The target is the NusG-like N-terminal domain-containing protein from Dehalococcoides mccartyi, and the binder is a nanobody.

Target sequence: MTVKQKNWYVVHTYSGHEERVRKGLEERIKSMDAEDDIERVVLPTEEEVEVKNGQRRTIRKKILPGYVLVQMNMNDKSWTIVRNTPGVTGL
Starting binder sequence: QVQLQESGGGLVQAGGSLRLSCAVSGSISSIDILGWYRQAPGKQREFVASIESSGITRYRDSVKGRFTISRDNAKNTVYLQMNSLKPEDTAVYYCNAASFYFGDSLTSRDYWGQGTQVTVSS

Here is the predicted structure of the unmutated complex.
């Protein structure tokens, strides 16, 4: 029995352009009425425990420079929207 | 292992407000993205709102400006504040959590709650 959920894809970007790509992609999703095909756009981060002066603290770092995660149905519409977003270098 | 339990649904008149809560068992900080989906009778489940561990939020366009997603890490809870409710918002609302794992390929682990009914009468 297959769970019907959209797949996650790794979208390649120029390093340092990830937020710009996310914003641009979100704008294109709206303008091209693609919310039912492209659901979520994520810039993954991780928490790290850092020891400084004998104290532990949690910091948050970007874990995939040059990548954006996108949950979508892969079809001609969604692929074209993503691939043509400025700053995307590959899918 | 992560478990999600929604609460706060109910019957409300159009223009009213509800706040949904989703209690997360386990550490909410280990979850990369939390969100809300909804499913109306005879329709596919659709995305409503999400919040990343970084705090960045995203909303379906039809709810933007009316709904607010938030999280409280001290209470292990994510919320959906729903204002200016419309009959079109009537659905079962589901909480979702996702964690990503990176090796040779991207792998995701998703967790779903059981849902809470929201009914908006005209």

Every structure here is modelled, and every effect on binding comes from a computed interface score; nothing was measured in an experiment. Residues are numbered sequentially along each chain.

Start with two swaps that keep their charge: Arg58Lys in CDR2 and Asp110Glu in CDR3. Arg58 forms a salt bridge with the target's Glu26, and its side chain hydrogen-bonds to the backbone of Glu39. Asp110 rests on the target's Gln5 and pairs with Arg40. Would the Arg58Lys, Asp110Glu variant be a stronger or a weaker candidate for binding the target?

Prediction: Stronger, it seems. Both swaps carry forward. Lys58 keeps the Glu26 salt bridge but drops the bond to Glu39. Glu110 keeps Arg40 and adds hydrogen bonds to Gln5, Trp8 and Gln71. Glutamate's extra length probably helps it reach them, though neither swap is tested alone.

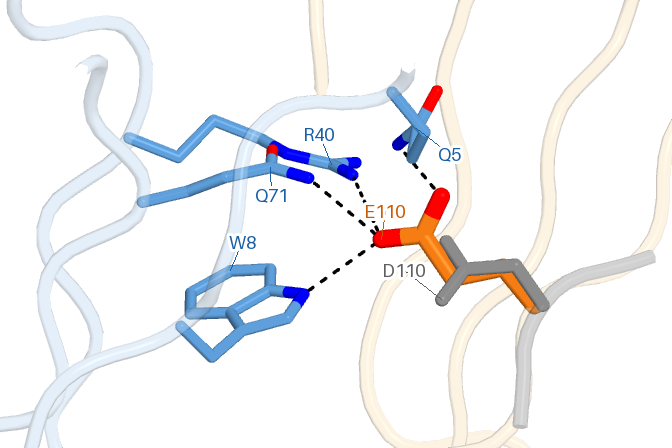
Asp110Glu beside the target's Gln5, Trp8, Arg40 and Gln71, with the old side chain in gray, the new one in orange and target residues in blue. Throughout, dashed lines are the polar contacts of just the one model drawn; the text follows the consensus of the predictions, so the two can differ.

Next come Ser50Ile and Glu52Ser in CDR2, with Phe100Tyr in CDR3. Ser50 only grazes the target's Arg40. Glu52 pairs with Arg22 and lies against Val42, while Phe100 covers Trp8 and Leu69. Evaluate Ser50Ile, Glu52Ser, Phe100Tyr: better binder, worse binder, or equivalent?

Prediction: Worse binder, by a large margin, so the running best stays. The model finds no trustworthy placement, which leaves no new contacts to read. One possible cause is Tyr100's hydroxyl, a polar group added where the old ring met a largely nonpolar surface.

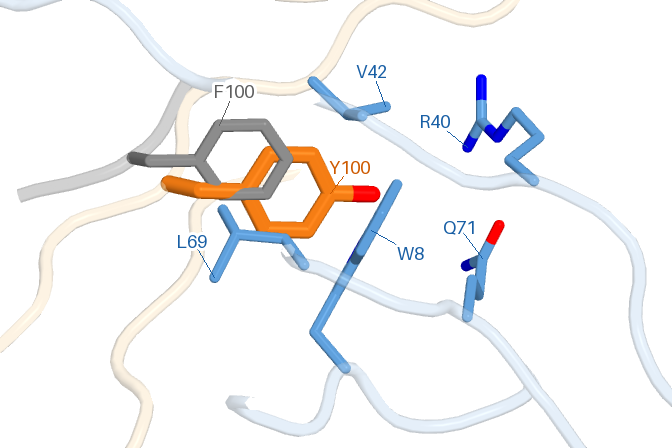
Phe100Tyr laid onto the earlier design's pose, near the target's Trp8, Arg40, Val42, Leu69 and Gln71.

This design combines Ile56Tyr in CDR2 with Phe100Leu and Glu110Trp in CDR3. Ile56 packs against the target's Arg22, and Phe100 against Trp8 and Leu69. Glu110 holds the Arg40 salt bridge and the hydrogen bonds to Gln5, Trp8 and Gln71. Sort Ile56Tyr, Phe100Leu, Glu110Trp into one of three bins: stronger binder, weaker binder, or no change.

Prediction: Weaker binder, and far weaker; nothing carries forward. The modelled pose is too uncertain to give new contacts. A likely contributor is Trp110, which has no negative charge to offer Arg40.

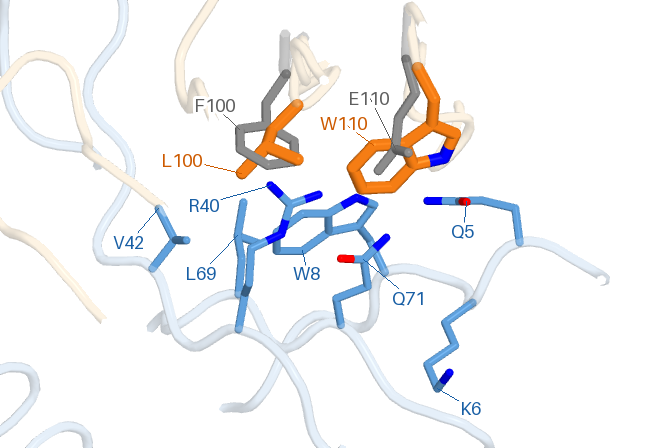
Glu110Trp and Phe100Leu laid onto the earlier design's pose, near the target's Gln5, Lys6, Trp8, Arg40, Val42, Leu69 and Gln71.

Now take Ser29Glu in CDR1, with Phe102Tyr and Ser108Asn in CDR3. Ser29 has no lasting contact with the target. Phe102 sits against Pro44, Ile63 and Leu69, and Ser108 lightly meets Trp8. Would Ser29Glu, Phe102Tyr, Ser108Asn disrupt binding to the target?

Prediction: Yes, binding is disrupted, plainly though not drastically. The running best is unchanged. Glu29 comes near the target's Glu47, Tyr102 trades Ile63 for Leu64, and Asn108 still only brushes Trp8. Tyr102's added hydroxyl may suit this greasy patch poorly, but the three swaps can't be separated.

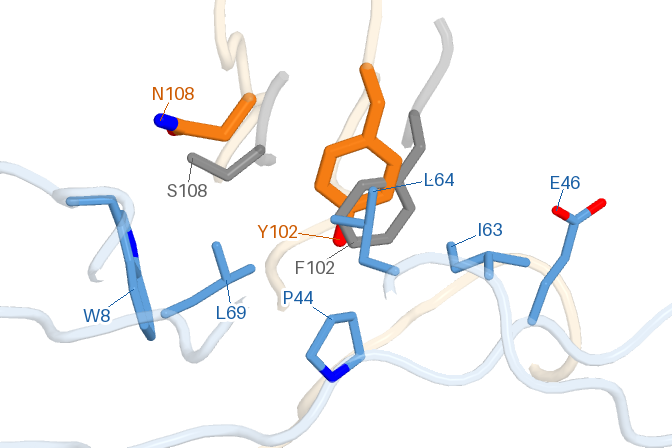
Phe102Tyr and Ser108Asn near the target's Trp8, Pro44, Glu46, Ile63, Leu64 and Leu69.

Two CDR3 swaps follow: Asn96Gly and Leu106Gln. Asn96 hydrogen-bonds to the target's Arg40, and Leu106 packs against Val10 and Leu69. Quick q: does Asn96Gly with Leu106Gln make the binder bind the target better?

Prediction: No, it binds much worse, and the running best holds. No reliable pose emerges, so the replacements' contacts are unknown. Glycine has no side chain with which to replace Asn96's bond to Arg40, which may be part of the cost.

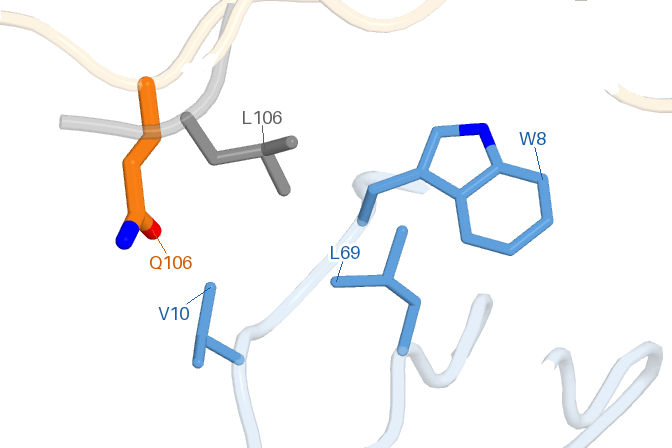
Leu106Gln laid onto the earlier design's pose, near the target's Trp8, Val10 and Leu69.

Here Lys58Tyr in CDR2 joins Leu106Asn in CDR3. Lys58 lies on the target's Glu26 and forms a salt bridge with it; Leu106 touches Val10 and Leu69. Would the Lys58Tyr, Leu106Asn variant be a stronger or a weaker candidate for binding the target?

Prediction: Weaker, it seems, and by a lot. Neither swap is kept. The new placement can't be trusted in detail, but tyrosine lacks lysine's positive charge, so the pairing with Glu26 would probably be lost.

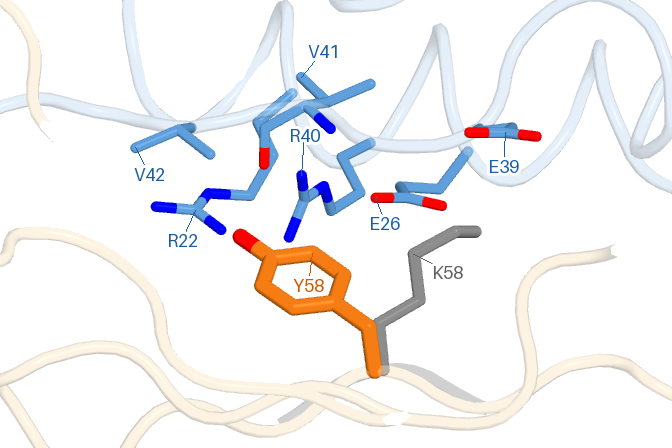
Lys58Tyr laid onto the earlier design's pose, near the target's Arg22, Glu26, Glu39, Arg40, Val41 and Val42.

Consider Ser29Tyr in CDR1, Glu52Gly in CDR2 and Phe102His in CDR3. Ser29 makes no steady contact. Glu52 pairs with the target's Arg22 and touches Val42, and Phe102 covers Pro44, Ile63 and Leu69. Evaluate Ser29Tyr, Glu52Gly, Phe102His: better binder, worse binder, or equivalent?

Prediction: Worse binder, far behind the running best, which stays as it is. The model gives no dependable view of the new side chains. Histidine is smaller and more polar than phenylalanine, so it is probably a poorer match for that nonpolar patch.

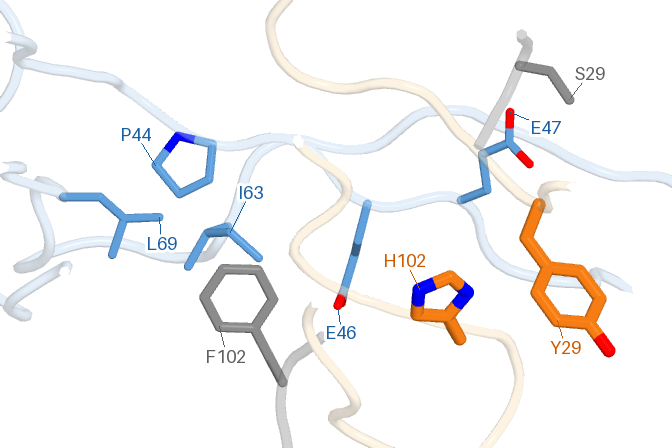
Phe102His and Ser29Tyr laid onto the earlier design's pose, near the target's Pro44, Glu46, Glu47, Ile63 and Leu69.

The next design has Ile33Phe in CDR1, with Phe102Tyr and Ser108Thr in CDR3. Ile33 packs against the target's Arg40, Phe102 against Pro44, Ile63 and Leu69, and Ser108 just reaches Trp8. Sort Ile33Phe, Phe102Tyr, Ser108Thr into one of three bins: stronger binder, weaker binder, or no change.

Prediction: Weaker binder, by a wide margin; all three swaps are dropped. With no settled pose, the new contacts stay unknown. Phe33's extra bulk may crowd the space beside Arg40, but the other swaps could matter as much.

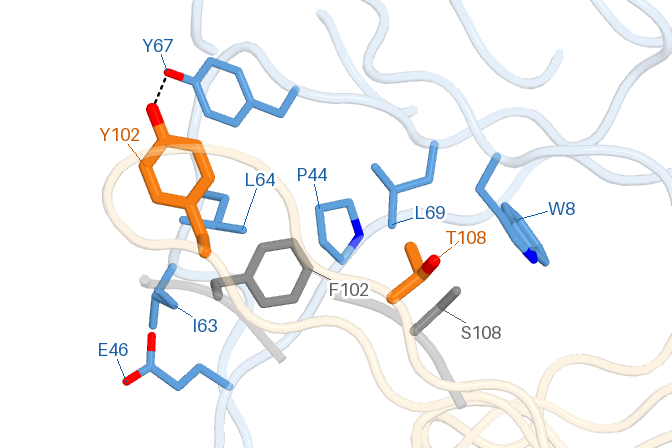
Phe102Tyr and Ser108Thr near the target's Trp8, Pro44, Glu46, Ile63, Leu64, Tyr67 and Leu69.

Turn to Ser53Pro and Ile56Val in CDR2, with Thr107Ile in CDR3. Ser53 skims the target's Thr45 and Arg60, Ile56 packs against Arg22, and Thr107 has no steady target contact. Would Ser53Pro, Ile56Val, Thr107Ile disrupt binding to the target?

Prediction: No, it enhances binding, and all three swaps join the running best. Pro53 now packs against Arg60, Val56 keeps Arg22, and Ile107 still touches nothing steadily. Elsewhere, Lys58's side chain bonds to Glu39's backbone and Ser108 settles on Trp8. Proline's larger nonpolar surface may help at Arg60, though credit can't be divided.

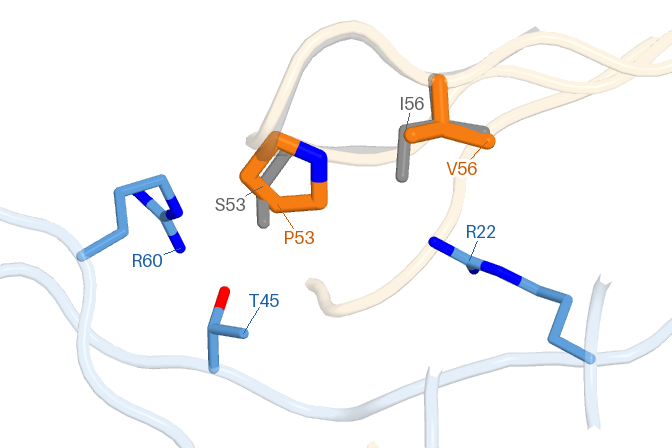
Ser53Pro and Ile56Val near the target's Arg22, Thr45 and Arg60.

From that design, try Pro53Leu in CDR2 and Leu106Tyr in CDR3. Pro53 packs against the target's Arg60; Leu106 touches Trp8, Val10 and Leu69. Quick q: does Pro53Leu with Leu106Tyr make the binder bind the target better?

Prediction: No, it binds far worse, and the running best keeps Pro53 and Leu106. Yet both newcomers hold the same target residues as before. Binder residues Tyr37, Arg45 and Tyr94 even gain contacts, with Glu39, Lys4 and Val3, while Lys58 loses its bond to Glu39's backbone. These contacts don't explain so large a drop.

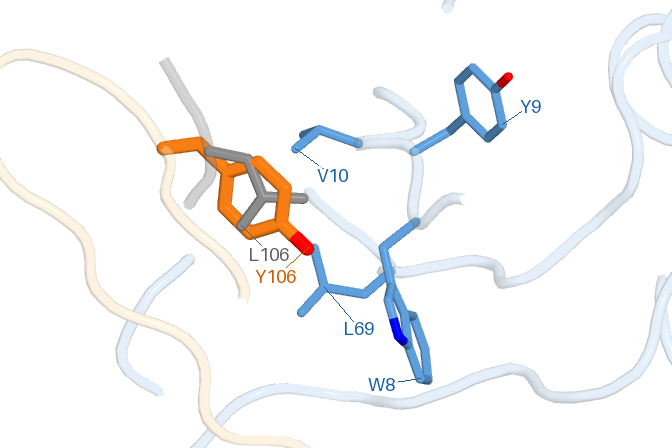
Leu106Tyr near the target's Trp8, Tyr9, Val10 and Leu69.

Next are Ile33Ala in CDR1, and Ala98Val and Ser99Arg in CDR3. Ile33 packs against the target's Arg40 and Val42, Ala98 slightly touches Trp8, and Ser99 meets nothing steadily. Would the Ile33Ala, Ala98Val, Ser99Arg variant be a stronger or a weaker candidate for binding the target?

Prediction: Stronger, it seems, and the trio carries forward. Ala33 keeps only a light touch on Arg40 and Val42, Val98 now packs against Trp8, and Arg99 stays free of steady contact. Binder residues Tyr37 and Ser50 also gain packing, on Glu39 and Arg40. Valine's larger nonpolar side chain plausibly helps at Trp8.

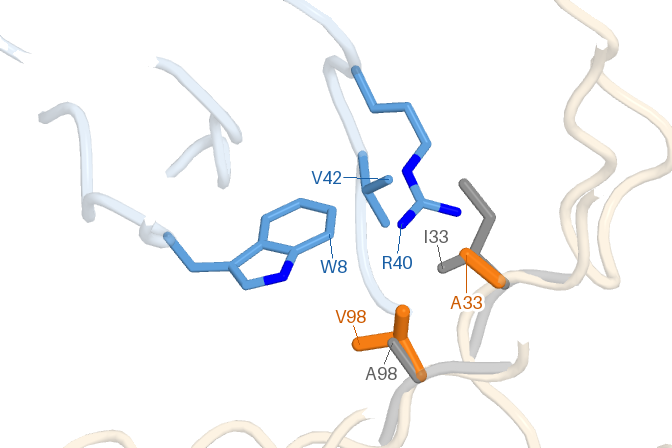
Ile33Ala and Ala98Val near the target's Trp8, Arg40 and Val42.

Now Ser50Glu in CDR2 meets Val98Leu and Phe102Tyr in CDR3. Ser50 packs against the target's Arg40, Val98 against Trp8, and Phe102 against Pro44, Ile63, Leu64 and Leu69. Evaluate Ser50Glu, Val98Leu, Phe102Tyr: better binder, worse binder, or equivalent?

Prediction: Worse binder, by a large step, so the running best stands. Glu50 does gain a salt bridge with Arg40, and Leu98 touches both Trp8 and Arg40. But Tyr102 loses Leu69, Tyr37 no longer packs on Arg40, and Lys58 loses its bond to Glu39's backbone. Tyr102's polar hydroxyl may again be a poor fit for the greasy patch.

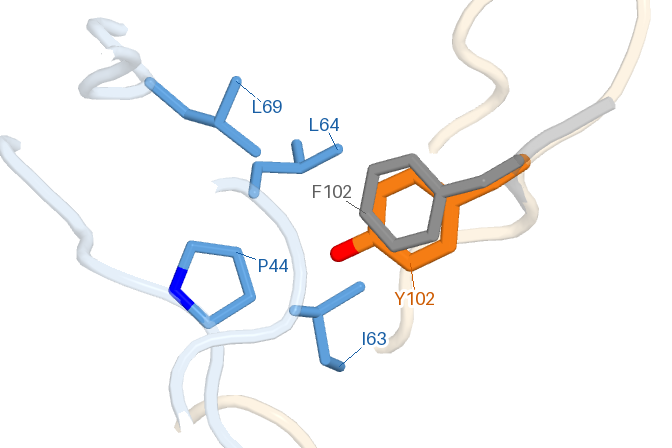
Phe102Tyr near the target's Pro44, Ile63, Leu64 and Leu69.

This design pairs Ser54Thr in CDR2 with Gly103Arg and Ser105Gly in CDR3. Ser54 lightly touches the target's Arg60, while Gly103 and Ser105 have no steady contact. Sort Ser54Thr, Gly103Arg, Ser105Gly into one of three bins: stronger binder, weaker binder, or no change.

Prediction: No change, and the running best is left as it was. Thr54 grazes Thr45 and Arg60, and the other two still lack steady contacts. Little at the interface changes, which probably explains the level result.

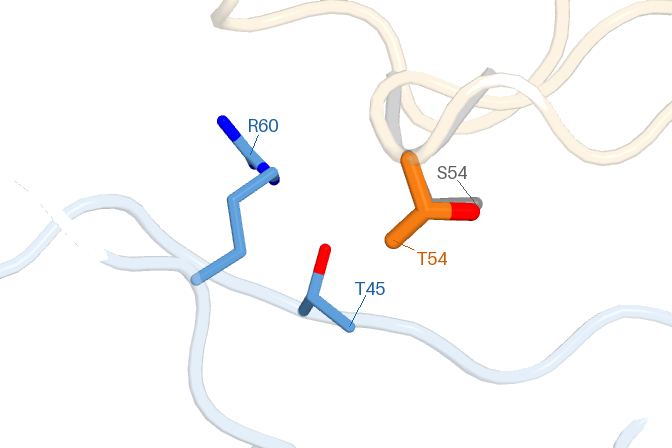
Ser54Thr near the target's Thr45 and Arg60.

Next, Ser50Arg in CDR2 comes with Asn96Tyr and Phe102Lys in CDR3. Ser50 packs against the target's Arg40, and Asn96 hydrogen-bonds to it. Phe102 covers Pro44, Ile63, Leu64 and Leu69. Would Ser50Arg, Asn96Tyr, Phe102Lys disrupt binding to the target?

Prediction: Yes, binding is severely disrupted, and none of the swaps is kept. No confident arrangement comes out of the model. Arg50 would bring a positive charge towards the target's own Arg40, a likely source of repulsion.

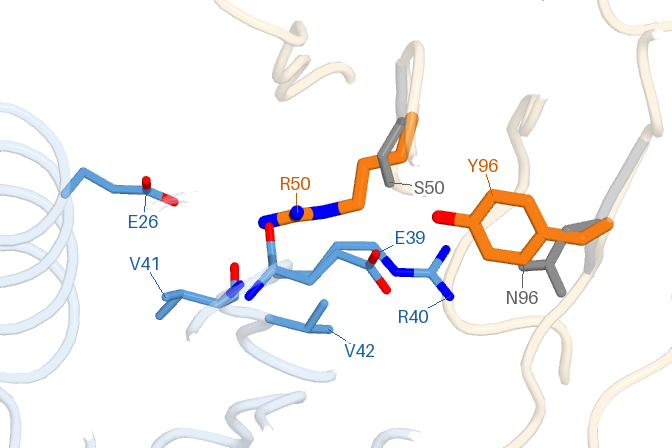
Ser50Arg and Asn96Tyr laid onto the earlier design's pose, near the target's Glu26, Glu39, Arg40, Val41 and Val42.

Look at Ala33Gly in CDR1 with Asn96Asp in CDR3. Ala33 lightly touches the target's Arg40 and Val42, and Asn96 hydrogen-bonds to Arg40. Quick q: does Ala33Gly with Asn96Asp make the binder bind the target better?

Prediction: No, it binds much worse, and the running best is unchanged. Asp96 does form a salt bridge with Arg40, and Lys58 packs on Glu39 and Arg40. However, Gly33 loses steady contact, Tyr37 loses its hydrogen bond and packing at Arg40, and Ser50 loses its packing there. The new charge pair may come at the expense of Arg40's other partners.

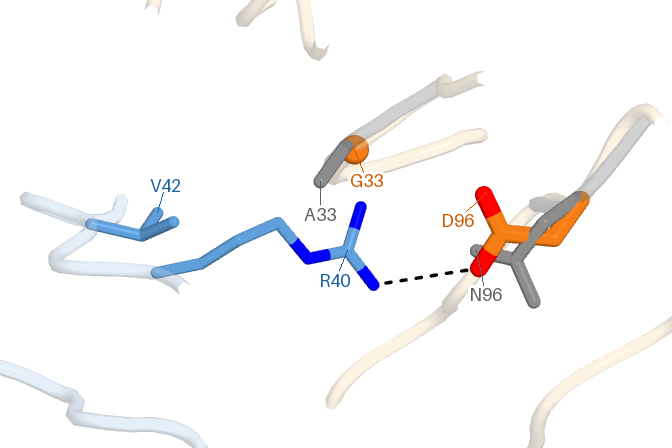
Asn96Asp and Ala33Gly near the target's Arg40 and Val42.

Here Ala33Trp in CDR1 joins Ser50Gly and Ser54Ala in CDR2. Ala33 barely reaches the target's Arg40 and Val42, Ser50 packs on Arg40, and Ser54 skims Arg60. Would the Ala33Trp, Ser50Gly, Ser54Ala variant be a stronger or a weaker candidate for binding the target?

Prediction: Weaker, it seems, by a large margin; the running best remains. Trp33 packs on Arg40 and Val42, but Gly50 and Ala54 make no steady contact. Phe47 leaves Arg40, Glu52 leaves Val42 and Val56 leaves Arg22. Tryptophan's bulk may be pushing its neighbours off the target.

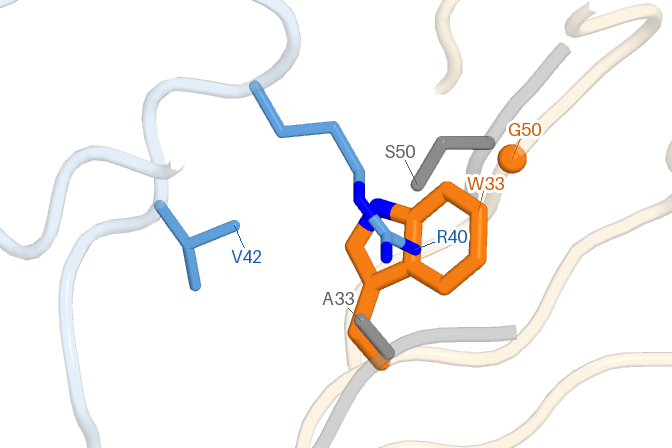
Ala33Trp and Ser50Gly near the target's Arg40 and Val42.

Then come Glu52Thr and Ser54Thr in CDR2, with Ser108Ala in CDR3. Glu52 pairs with the target's Arg22 and packs on Val42, Ser54 grazes Arg60, and Ser108 packs on Trp8. Evaluate Glu52Thr, Ser54Thr, Ser108Ala: better binder, worse binder, or equivalent?

Prediction: Equivalent, so the running best keeps its own residues. Thr52 loses the salt bridge and only skims Val42, Thr54 shifts to Thr45, and Ala108 stays on Trp8. Lys58 gains a side-chain bond to Ile38's backbone and packing on Glu39, which may offset the lost charge pair.

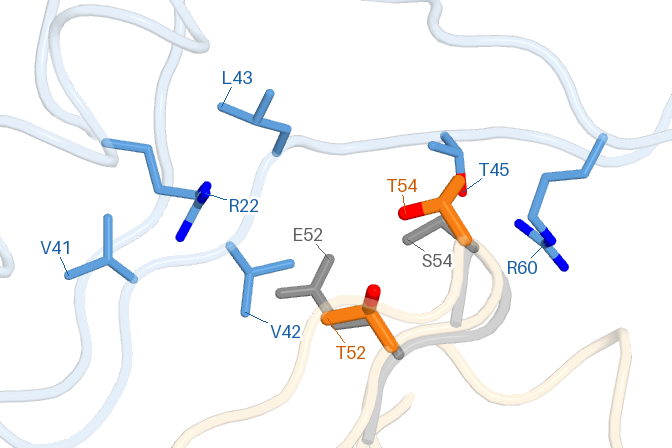
Glu52Thr and Ser54Thr near the target's Arg22, Val41, Val42, Leu43, Thr45 and Arg60.

Three CDR3 swaps come together: Asp104Gly, Leu106Arg and Ser108Ala. Asp104 has no steady target contact, Leu106 packs on Val10 and Leu69, and Ser108 on Trp8. Sort Asp104Gly, Leu106Arg, Ser108Ala into one of three bins: stronger binder, weaker binder, or no change.

Prediction: No change, and no swap is carried forward. Gly104 and Arg106 have no steady contacts, while Ala108 still covers Trp8. The contacts don't show what makes up for losing Leu106's packing.

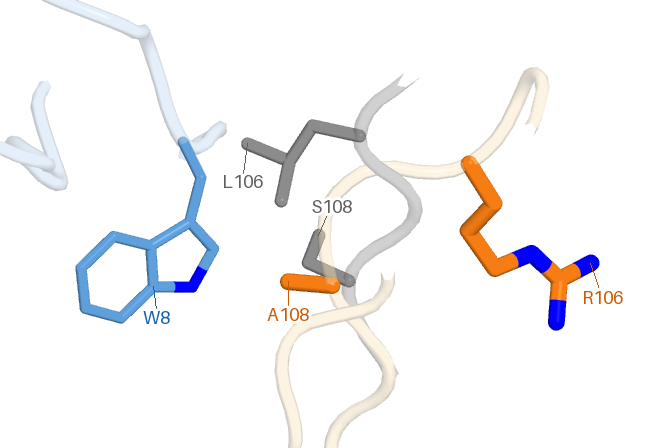
Leu106Arg and Ser108Ala near the target's Trp8, with the old binder laid onto the new pose.

Finally, Asp32Val in CDR1 is paired with Ser54Ala in CDR2. Asp32 lightly touches the target's Val42 and Pro44, and Ser54 skims Arg60. Would Asp32Val with Ser54Ala disrupt binding to the target?

Prediction: Yes, binding is strongly disrupted, and the running best stands. Val32 packs on Val42 and Leu69, and Ala54 on Arg60. Meanwhile Tyr37 leaves Glu39, the binder's Arg60 loses its salt bridge with Asp36, and Asp61's backbone loses its bond to Glu35. The added nonpolar contacts may not repay those polar losses.

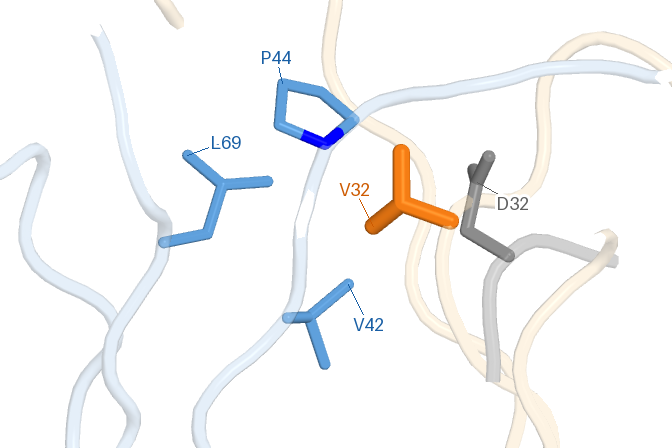
Asp32Val near the target's Val42, Pro44 and Leu69.

The overall best is the design that brought in Ile33Ala, Ala98Val and Ser99Arg, on top of Arg58Lys, Asp110Glu, Ser53Pro, Ile56Val and Thr107Ile. It is predicted to bind far better than the start.

Final binder sequence: QVQLQESGGGLVQAGGSLRLSCAVSGSISSIDALGWYRQAPGKQREFVASIEPSGVTKYRDSVKGRFTISRDNAKNTVYLQMNSLKPEDTAVYYCNAVRFYFGDSLISREYWGQGTQVTVSS

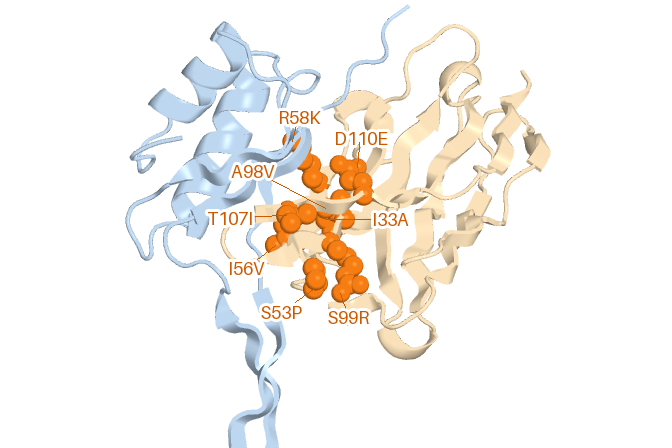
The whole final complex, with the target in pale blue, the binder in pale orange and the side chains that differ from the start as orange spheres.

What does this target want from a binder? The predictions favor nonpolar side chains over its greasy patch: Phe100 on Trp8 and Leu69, Phe102 on Pro44, Ile63, Leu64 and Leu69, and Val98 on Trp8. Every design that replaces Phe100 or Phe102 falls behind, though always with other swaps alongside.

Around the patch, charge matters. The predictions favor a negative Glu110 for the target's Arg40 and a positive Lys58 for Glu26. Asn96 also looks worth keeping: designs with Gly, Tyr or Asp there all fall far behind, again never as single swaps. Near Arg40, small residues look safest, with Ala at 33 and Ser at 50. Designs with Gly, Phe or Trp at 33, or Ile, Glu, Arg or Gly at 50, all lose.

Some positions look more forgiving. Thr at 52 or 54 and Ala at 108 appear in designs that hold level. Leu106 is less clear: Gln, Asn and Tyr appear in losing designs, but Arg in a level one. What to avoid, then, is polar groups on the greasy patch, bulk or new charge crowding Arg40, and the assumption that one gained contact pays for several lost ones.